# Tuning a nanobody against a putative transcriptional regulator

The target is a putative transcriptional regulator from Pseudomonadota: MINYQNLKNFDAAEYLETKEDVLLFLNEAFSSRDTDHIVSAVESVLRSKPVRAMQGSGGNLKNVEQTFGEDRKPTLQTLICIAEALNSQLGLFPTDCTGAIS

The starting nanobody is: QVQLQESGGGLVQPGGSLRLSCAASGFISPVLPSNWVRQAPGEGREWVSSIVGARASTYYADSVKGRFTIARDNVKNTLYLLMDSLKSDDTAVYYCARATFDSSRGGEWRDSWGQGTQVTVSS

A model of the two together, with the target as the first chain:
Amino acid sequence: MINYQNLKNFDAAEYLETKEDVLLFLNEAFSSRDTDHIVSAVESVLRSKPVRAMQGSGGNLKNVEQTFGEDRKPTLQTLICIAEALNSQLGLFPTDCTGAIS
Amino acid sequence: QVQLQESGGGLVQPGGSLRLSCAASGFISPVLPSNWVRQAPGEGREWVSSIVGARASTYYADSVKGRFTIARDNVKNTLYLLMDSLKSDDTAVYYCARATFDSSRGGEWRDSWGQGTQVTVSS
């Protein structure tokens, strides 16, 4: 059960429970066009349960920290590794007239 | 700074229905929890309902289960609470509480609350 009594101390990573949650969360951050938002989302994903499971011994992301740049920030290489581990790929999509992504 | 604005409250007779809306002025992630919380006069805040995750899992307080329905529209960034079979003890100010991203401080997630909308159930 989600604890709704503690609404001031929020860590987004705690709510990313599935691969589908991770993918939606990342794609929404990309749509924001805000680099701070995108970096924060990648950092949250790296702390999330499904992605941390991939960072363990034998996991597809066990060496993901080697892709970090200066100040231990995620890089484009970090994103490529995460996408591959999630059986996904990075891409560019035209903005459609409805603005909907479903 | 993302602002949340509730609407749709009002005066209604017992057994009536209302639909509450919560519009966001900025970016909202539907993966993160979206909540309705209410406060009756002289009482503390009471959690009512939540919707969370890519699969839109819903949760309800026992006091409203079967009568209220939480929903979201991810295109409009709007949260809804459909209230049926309203009772006098549902009278309260209803608040929307959603996680919002605040880039003004180097990027952090915060719980944000709307101003609330009054629901009054009386004969």

The mostly helical target site combines a hydrophobic patch (Phe10, Ala12, Tyr15, Phe25) with acidic residues such as Glu17, Glu20, Asp21 and Asp36. The binder's CDR1 and CDR3 loops share the patch, while CDR2 meets target Glu20 and Asp21.

All structures and outcomes here come from computation, and none has been measured. Numbering is sequential along each chain rather than following an antibody scheme. Each step mutates the reference, meaning the best binder so far.

## Step 1

What does V31N/R55N do? It is predicted to be harmful. In the reference, binder Val31 rests against target Leu16, Asp21 and Leu24, and binder Arg55 forms a salt bridge with target Glu20. Asparagine supplies neither a hydrophobic surface nor a charge, which may explain why the variant cannot be placed reliably.

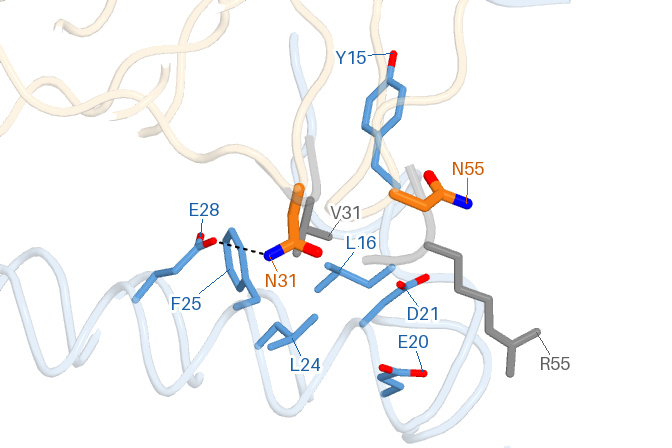
V31N/R55N is shown with old side chains gray, new ones orange, and target residues, including Leu16, Glu20 and Leu24, blue. In every panel, a dashed line is a polar contact in that particular model; the text counts only contacts that most of the models share.

## Step 2

How does F27T/G53K fare? The prediction is that it is harmful. Binder Phe27 originally covers target Glu28, Ser32 and His37, while binder Gly53 grazes target Asp21. Threonine offers less surface and lysine may crowd CDR2, but the new pose is too uncertain to tell.

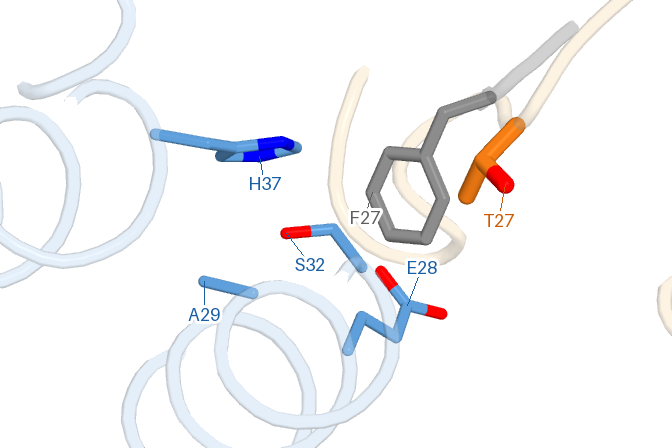
F27T is overlaid on the earlier pose beside target Glu28, Ser32 and His37.

## Step 3

What follows from G53W/F101K? This pair is also predicted to be harmful. The binder's Phe101 ring lies against target Asp36, His37 and Ser40 in the reference. No dependable pose emerges afterward, so losing that ring and adding bulk at binder position 53 are both possible causes.

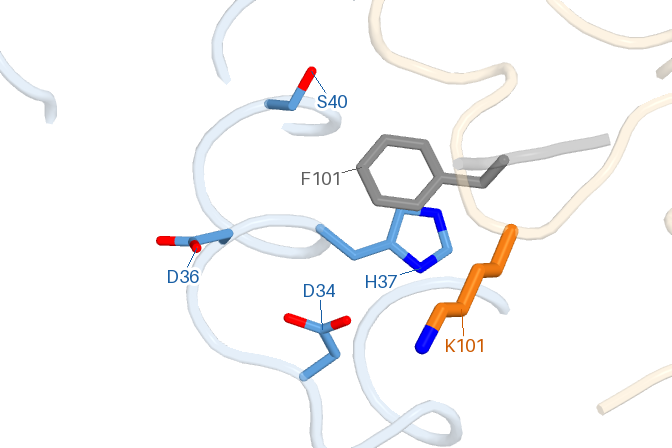
F101K appears with target Asp34, Asp36, His37 and Ser40.

## Step 4

What about V31D/P33Y? It is predicted to be very harmful, with no trustworthy pose. Aspartate puts a negative charge where binder Val31 meets target Leu24 and Asp21, inviting repulsion. Tyrosine replaces a proline that contacts target Phe10 and Tyr15 and may stiffen CDR1.

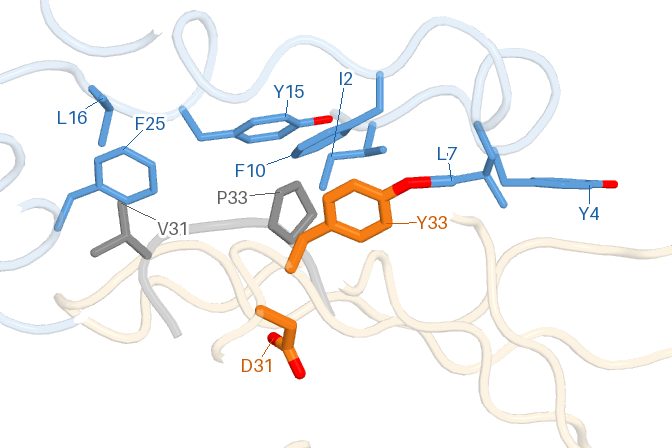
V31D/P33Y is drawn with target Phe10, Tyr15, Leu16 and Phe25.

## Step 5

Does A54H/A99M change anything? It is predicted to be harmless but no better, so the reference stays. Binder position 54 trades contact with target Glu20 and a backbone hydrogen bond to target Asp21 for packing against target Leu24. Binder Met99 touches target Phe10, as alanine does. Some CDR1 contacts disappear, so gains and losses may cancel.

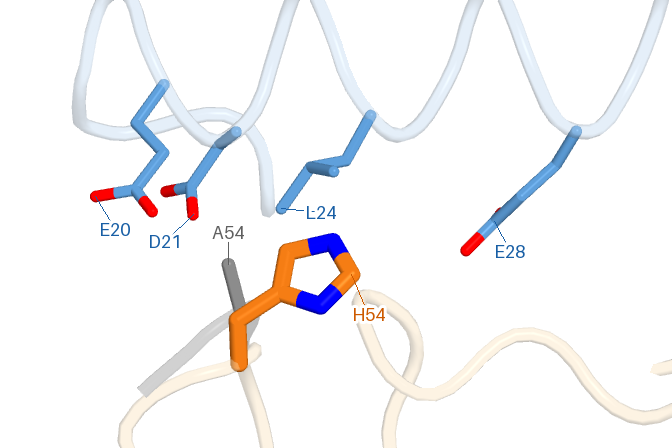
A54H is shown near target Glu20, Asp21 and Leu24.

## Step 6

Where does L32Y/W109H lead? A harmful result is predicted. Binder Leu32 and Trp109 both sit on target Phe10, Ala12 and Phe25 in the reference. More polar replacements plausibly suit this oily patch less well, though their own contacts cannot be assigned.

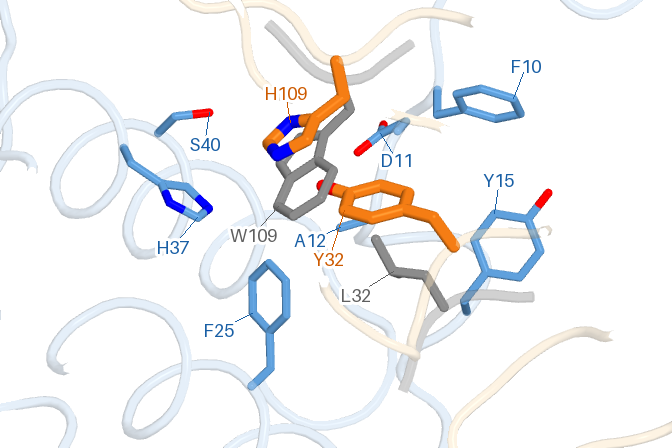
L32Y/W109H appears among target Phe10, Ala12, Tyr15, Phe25 and His37.

## Step 7

What happens with P33A/A54D? It is predicted to be very harmful, and the binder's placement becomes uncertain. Removing proline may loosen CDR1 over target Phe10 and Tyr15, while binder Asp54 would bring a like charge toward target Glu20 and Asp21.

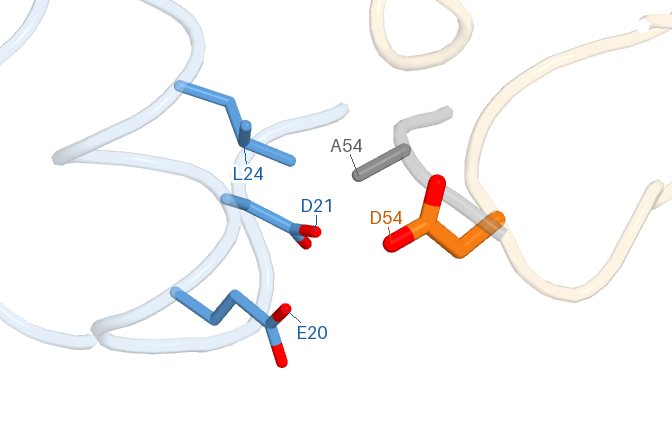
A54D is drawn beside target Glu20, Asp21 and Leu24.

## Step 8

How does W109F/D111F compare? It is predicted to be very helpful and becomes the reference. In CDR3, Phe109 keeps tryptophan's contacts with target Phe10, Ala12, Phe25 and His37 and adds target Ser40 and Ala41, suggesting that the smaller ring seats better.

Binder Phe111 gives up aspartate's hydrogen bond to the target Lys8 backbone, but keeps target Leu7 and gains target Phe10. Both mutations plausibly improve hydrophobic packing, and neither can be credited alone.

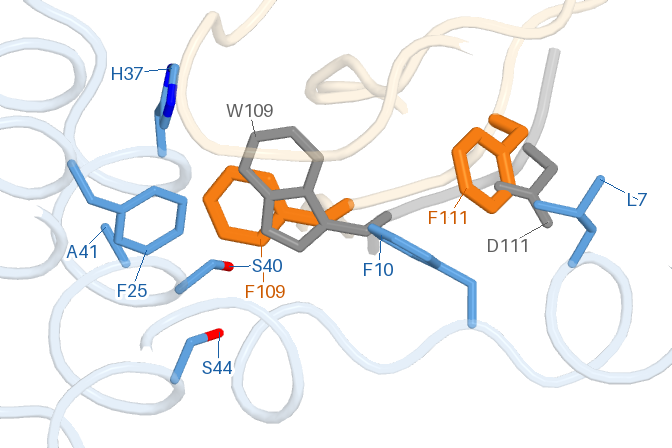
W109F/D111F is shown with target Leu7, Phe10, Phe25, His37, Ser40 and Ala41.

## Step 9

What does G106R/F111Y bring? The pair is predicted to be harmless, without a gain, and is not kept. Binder Tyr111 preserves the ring's contacts with target Leu7 and Phe10. Binder Gly106 only skims target Asp36 and Ser40, and arginine there finds no lasting partner.

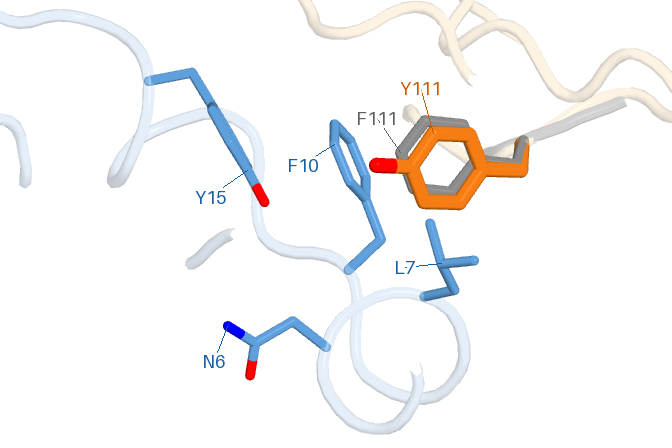
F111Y appears beside target Leu7, Phe10 and Tyr15.

## Step 10

How does Y59S/G107A turn out? It is predicted to be harmful. Binder position 59 has no consistent target contact before or after. Binder Ala107 gains packing against target Asp36 and a backbone hydrogen bond to target Ser40, which glycine merely brushes. These contacts do not explain the setback.

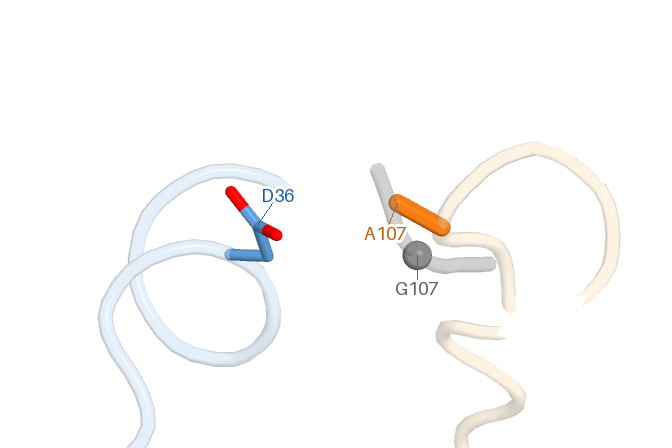
G107A is drawn next to target Asp36.

## Step 11

What comes of S29N/V52R? Predicted to be helpful, both mutations join the reference. Binder position 29 exchanges a hydrogen bond to target Glu28 for one to the backbone of target Phe25, and also packs against that residue. Binder position 52 leaves target Tyr15 for a salt bridge with target Glu17, a natural match for this acidic surface. Either change could supply the gain.

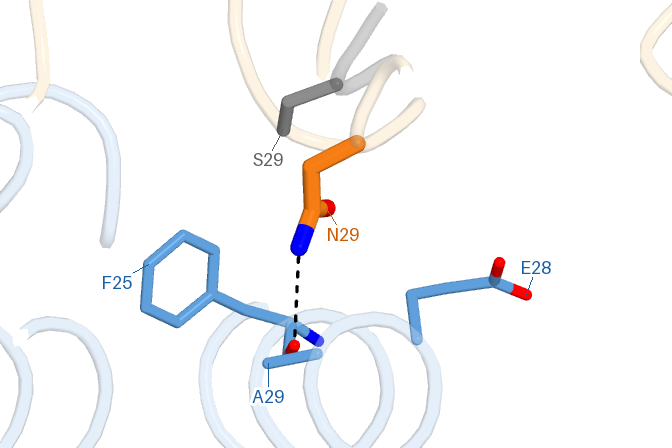
S29N is shown with target Phe25, Glu28 and Ala29.

## Step 12

What is the effect of N29W/A54V? It is predicted to be very harmful. Binder Trp29 lies against target Phe25 and Glu28 without asparagine's hydrogen bond. Binder Val54 retains target Leu24 but loses target Glu20 and Asp21, including the backbone hydrogen bond. The two loops may no longer sit well together.

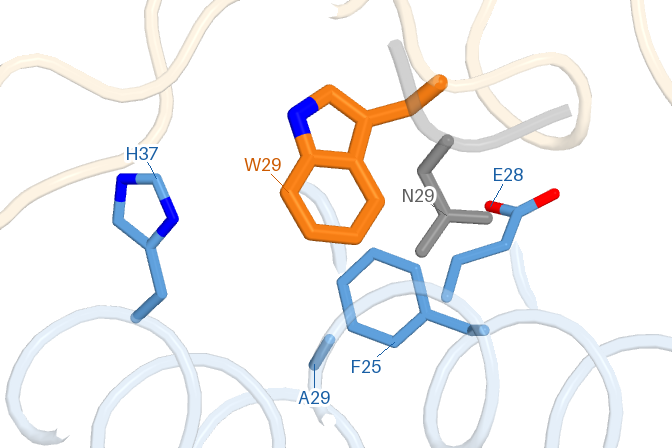
N29W appears near target Phe25, Glu28 and His37.

## Step 13

And R52N/A54K? The prediction marks it as harmful. Binder Asn52 loses the salt bridge to target Glu17 and hardly reaches target Tyr15. Binder Lys54, despite its charge, pairs with neither Glu20 nor Asp21 of the target and touches only target Leu24. Moving a positive charge along a loop need not preserve its role.

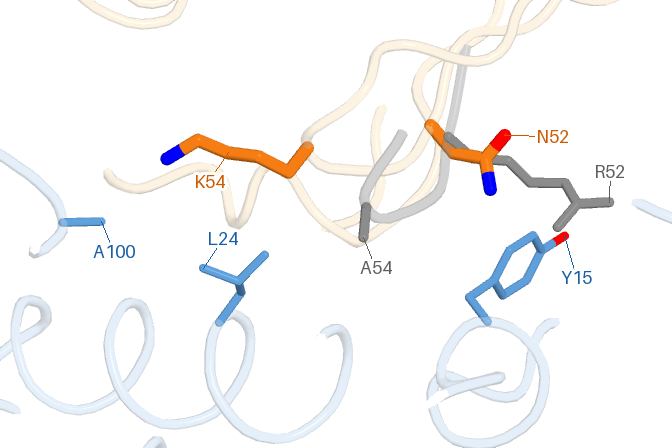
R52N/A54K is shown near target Tyr15 and Leu24, with the old binder overlaid on the new pose.

## Step 14

What if N29S/F109W restores two starting residues? The reversal is predicted to be harmful. Binder Ser29 switches its hydrogen bond back to target Glu28, and binder Trp109 loses target Ser40 and Ala41. This mirrors steps 8 and 11 without separating the two positions.

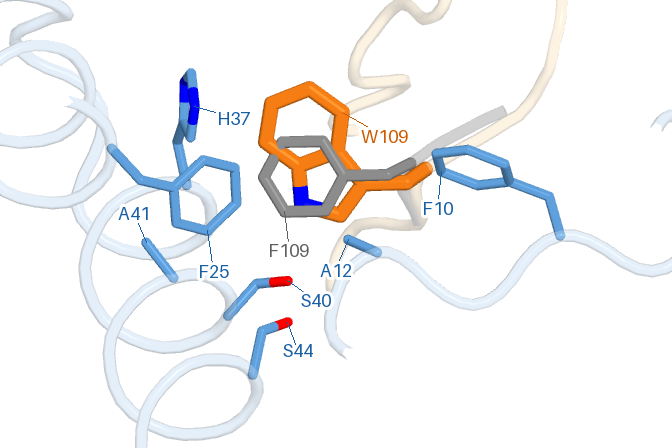
F109W is drawn among target Phe10, Phe25, His37, Ser40 and Ala41.

## Step 15

Does R55S/F111L make a difference? It is predicted to be harmless, leaving the reference in place. Binder Ser55 drops the salt bridge to target Glu20, which therefore seems dispensable here. Binder Leu111 keeps target Phe10 and also reaches target Leu7, suggesting that a hydrophobic side chain can serve without a ring.

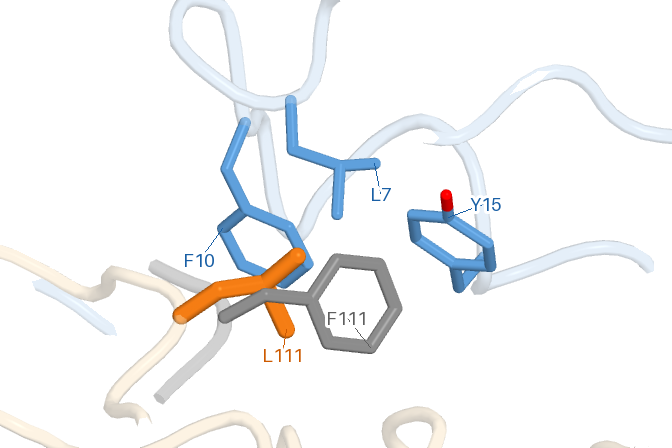
F111L appears with target Leu7, Phe10 and Tyr15.

## Step 16

How does A54M/F109H perform? A very harmful effect is predicted. Binder Met54 keeps only target Leu24 among alanine's partners. Binder His109 stays on target Phe10, Ala12 and Phe25 but loses target His37, Ser40 and Ala41. Its smaller, polar ring may fill this space poorly.

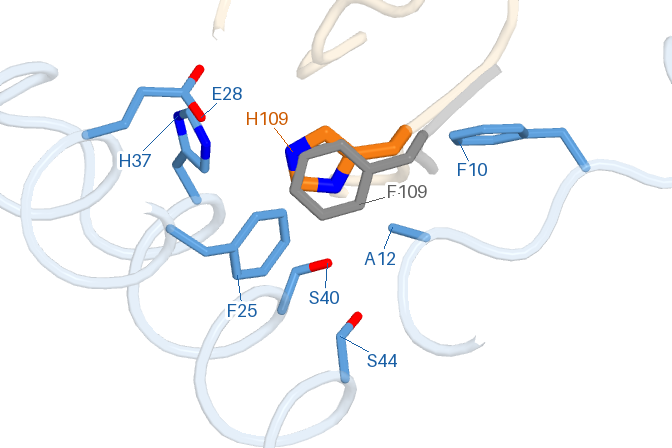
F109H is shown beside target Phe10, Ala12, Phe25, His37 and Ser40.

## Step 17

What results from N29F/R52Y? It is predicted to be harmless, about level with the reference, and is not adopted. Binder Phe29 contacts target Phe25, Ala29 and His37, while binder Tyr52 meets target Ile2 and Tyr15. This aromatic packing may offset the lost hydrogen bond and salt bridge.

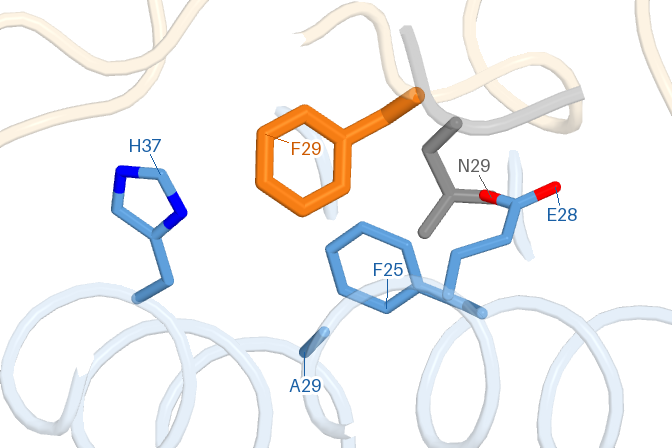
N29F is drawn with target Phe25, Ala29 and His37.

## Step 18

Where does R52H/F101K land? It is predicted to be very harmful. Binder His52 swaps the salt bridge with target Glu17 for contact with target Tyr15. Binder Lys101 forms a salt bridge with target Asp34 and keeps target His37, but loses target Asp36 and Ser40. Binder Phe109 also loses target Ser40 and Ala41, hinting at disturbed CDR3 packing.

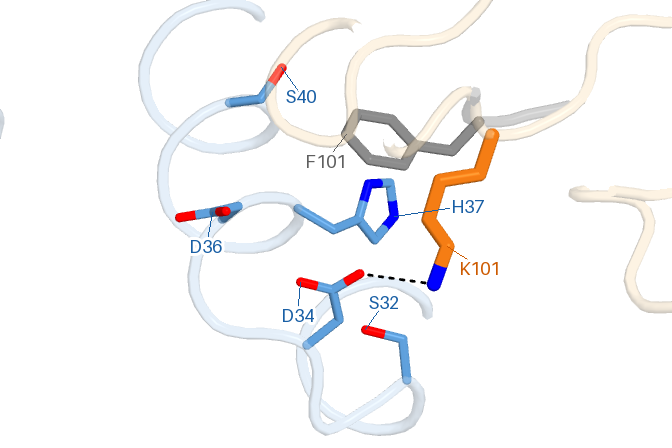
F101K appears near target Asp34, Asp36, His37 and Ser40.

## Step 19

What does L32V/P33A do? This pair is predicted to be very harmful. Binder Val32 keeps target Ala12 and trades target Phe25 for target Phe10 and Tyr15. Binder Ala33 still meets target Tyr15. The contacts alone hardly explain so large a drop, and a change in CDR1 shape or stiffness may contribute.

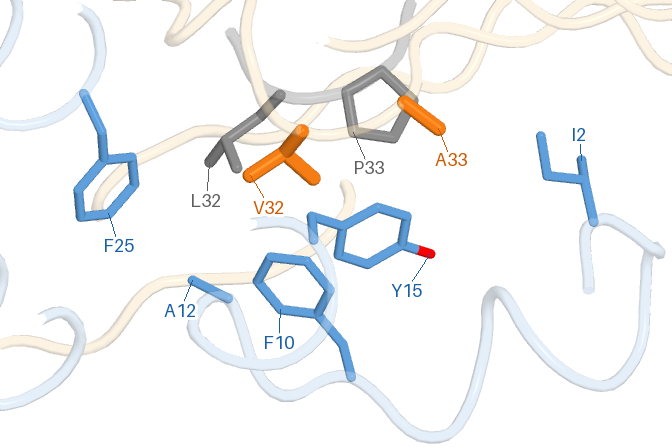
L32V/P33A is shown with target Phe10, Ala12, Tyr15 and Phe25.

## What this target wants from a binder

The best design comes from step 11, carries S29N/V52R/W109F/D111F and is predicted to be far better than the start: QVQLQESGGGLVQPGGSLRLSCAASGFINPVLPSNWVRQAPGEGREWVSSIRGARASTYYADSVKGRFTIARDNVKNTLYLLMDSLKSDDTAVYYCARATFDSSRGGEFRFSWGQGTQVTVSS

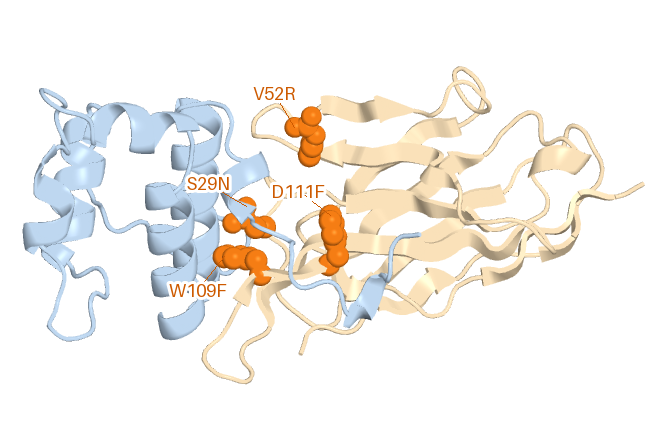
The final complex shows the target in pale blue, the binder in pale orange, and side chains that differ from the start as orange spheres.

The predictions favor a hydrophobic center. In CDR3, that means Phe109 spanning target Phe10, Phe25, Ser40 and Ala41, and binder Phe101 against target His37. Binder position 111 accepts phenylalanine, tyrosine or leucine over target Phe10. In CDR1, they favor keeping Phe27, Val31, Leu32 and Pro33.

Around this center, binder Asn29 and Arg52 supply a hydrogen bond and a salt bridge, although phenylalanine and tyrosine together do about as well. Binder Arg55 appears optional. Alanine is the safest choice at binder position 54, where histidine is the only replacement seen in a harmless pair.

Because every mutation comes with a partner, these preferences are inferences. The predictions argue against polar or charged residues at binder position 31, lysine at 101, histidine or tryptophan at 109, large side chains at 53, and loss of the proline at 33.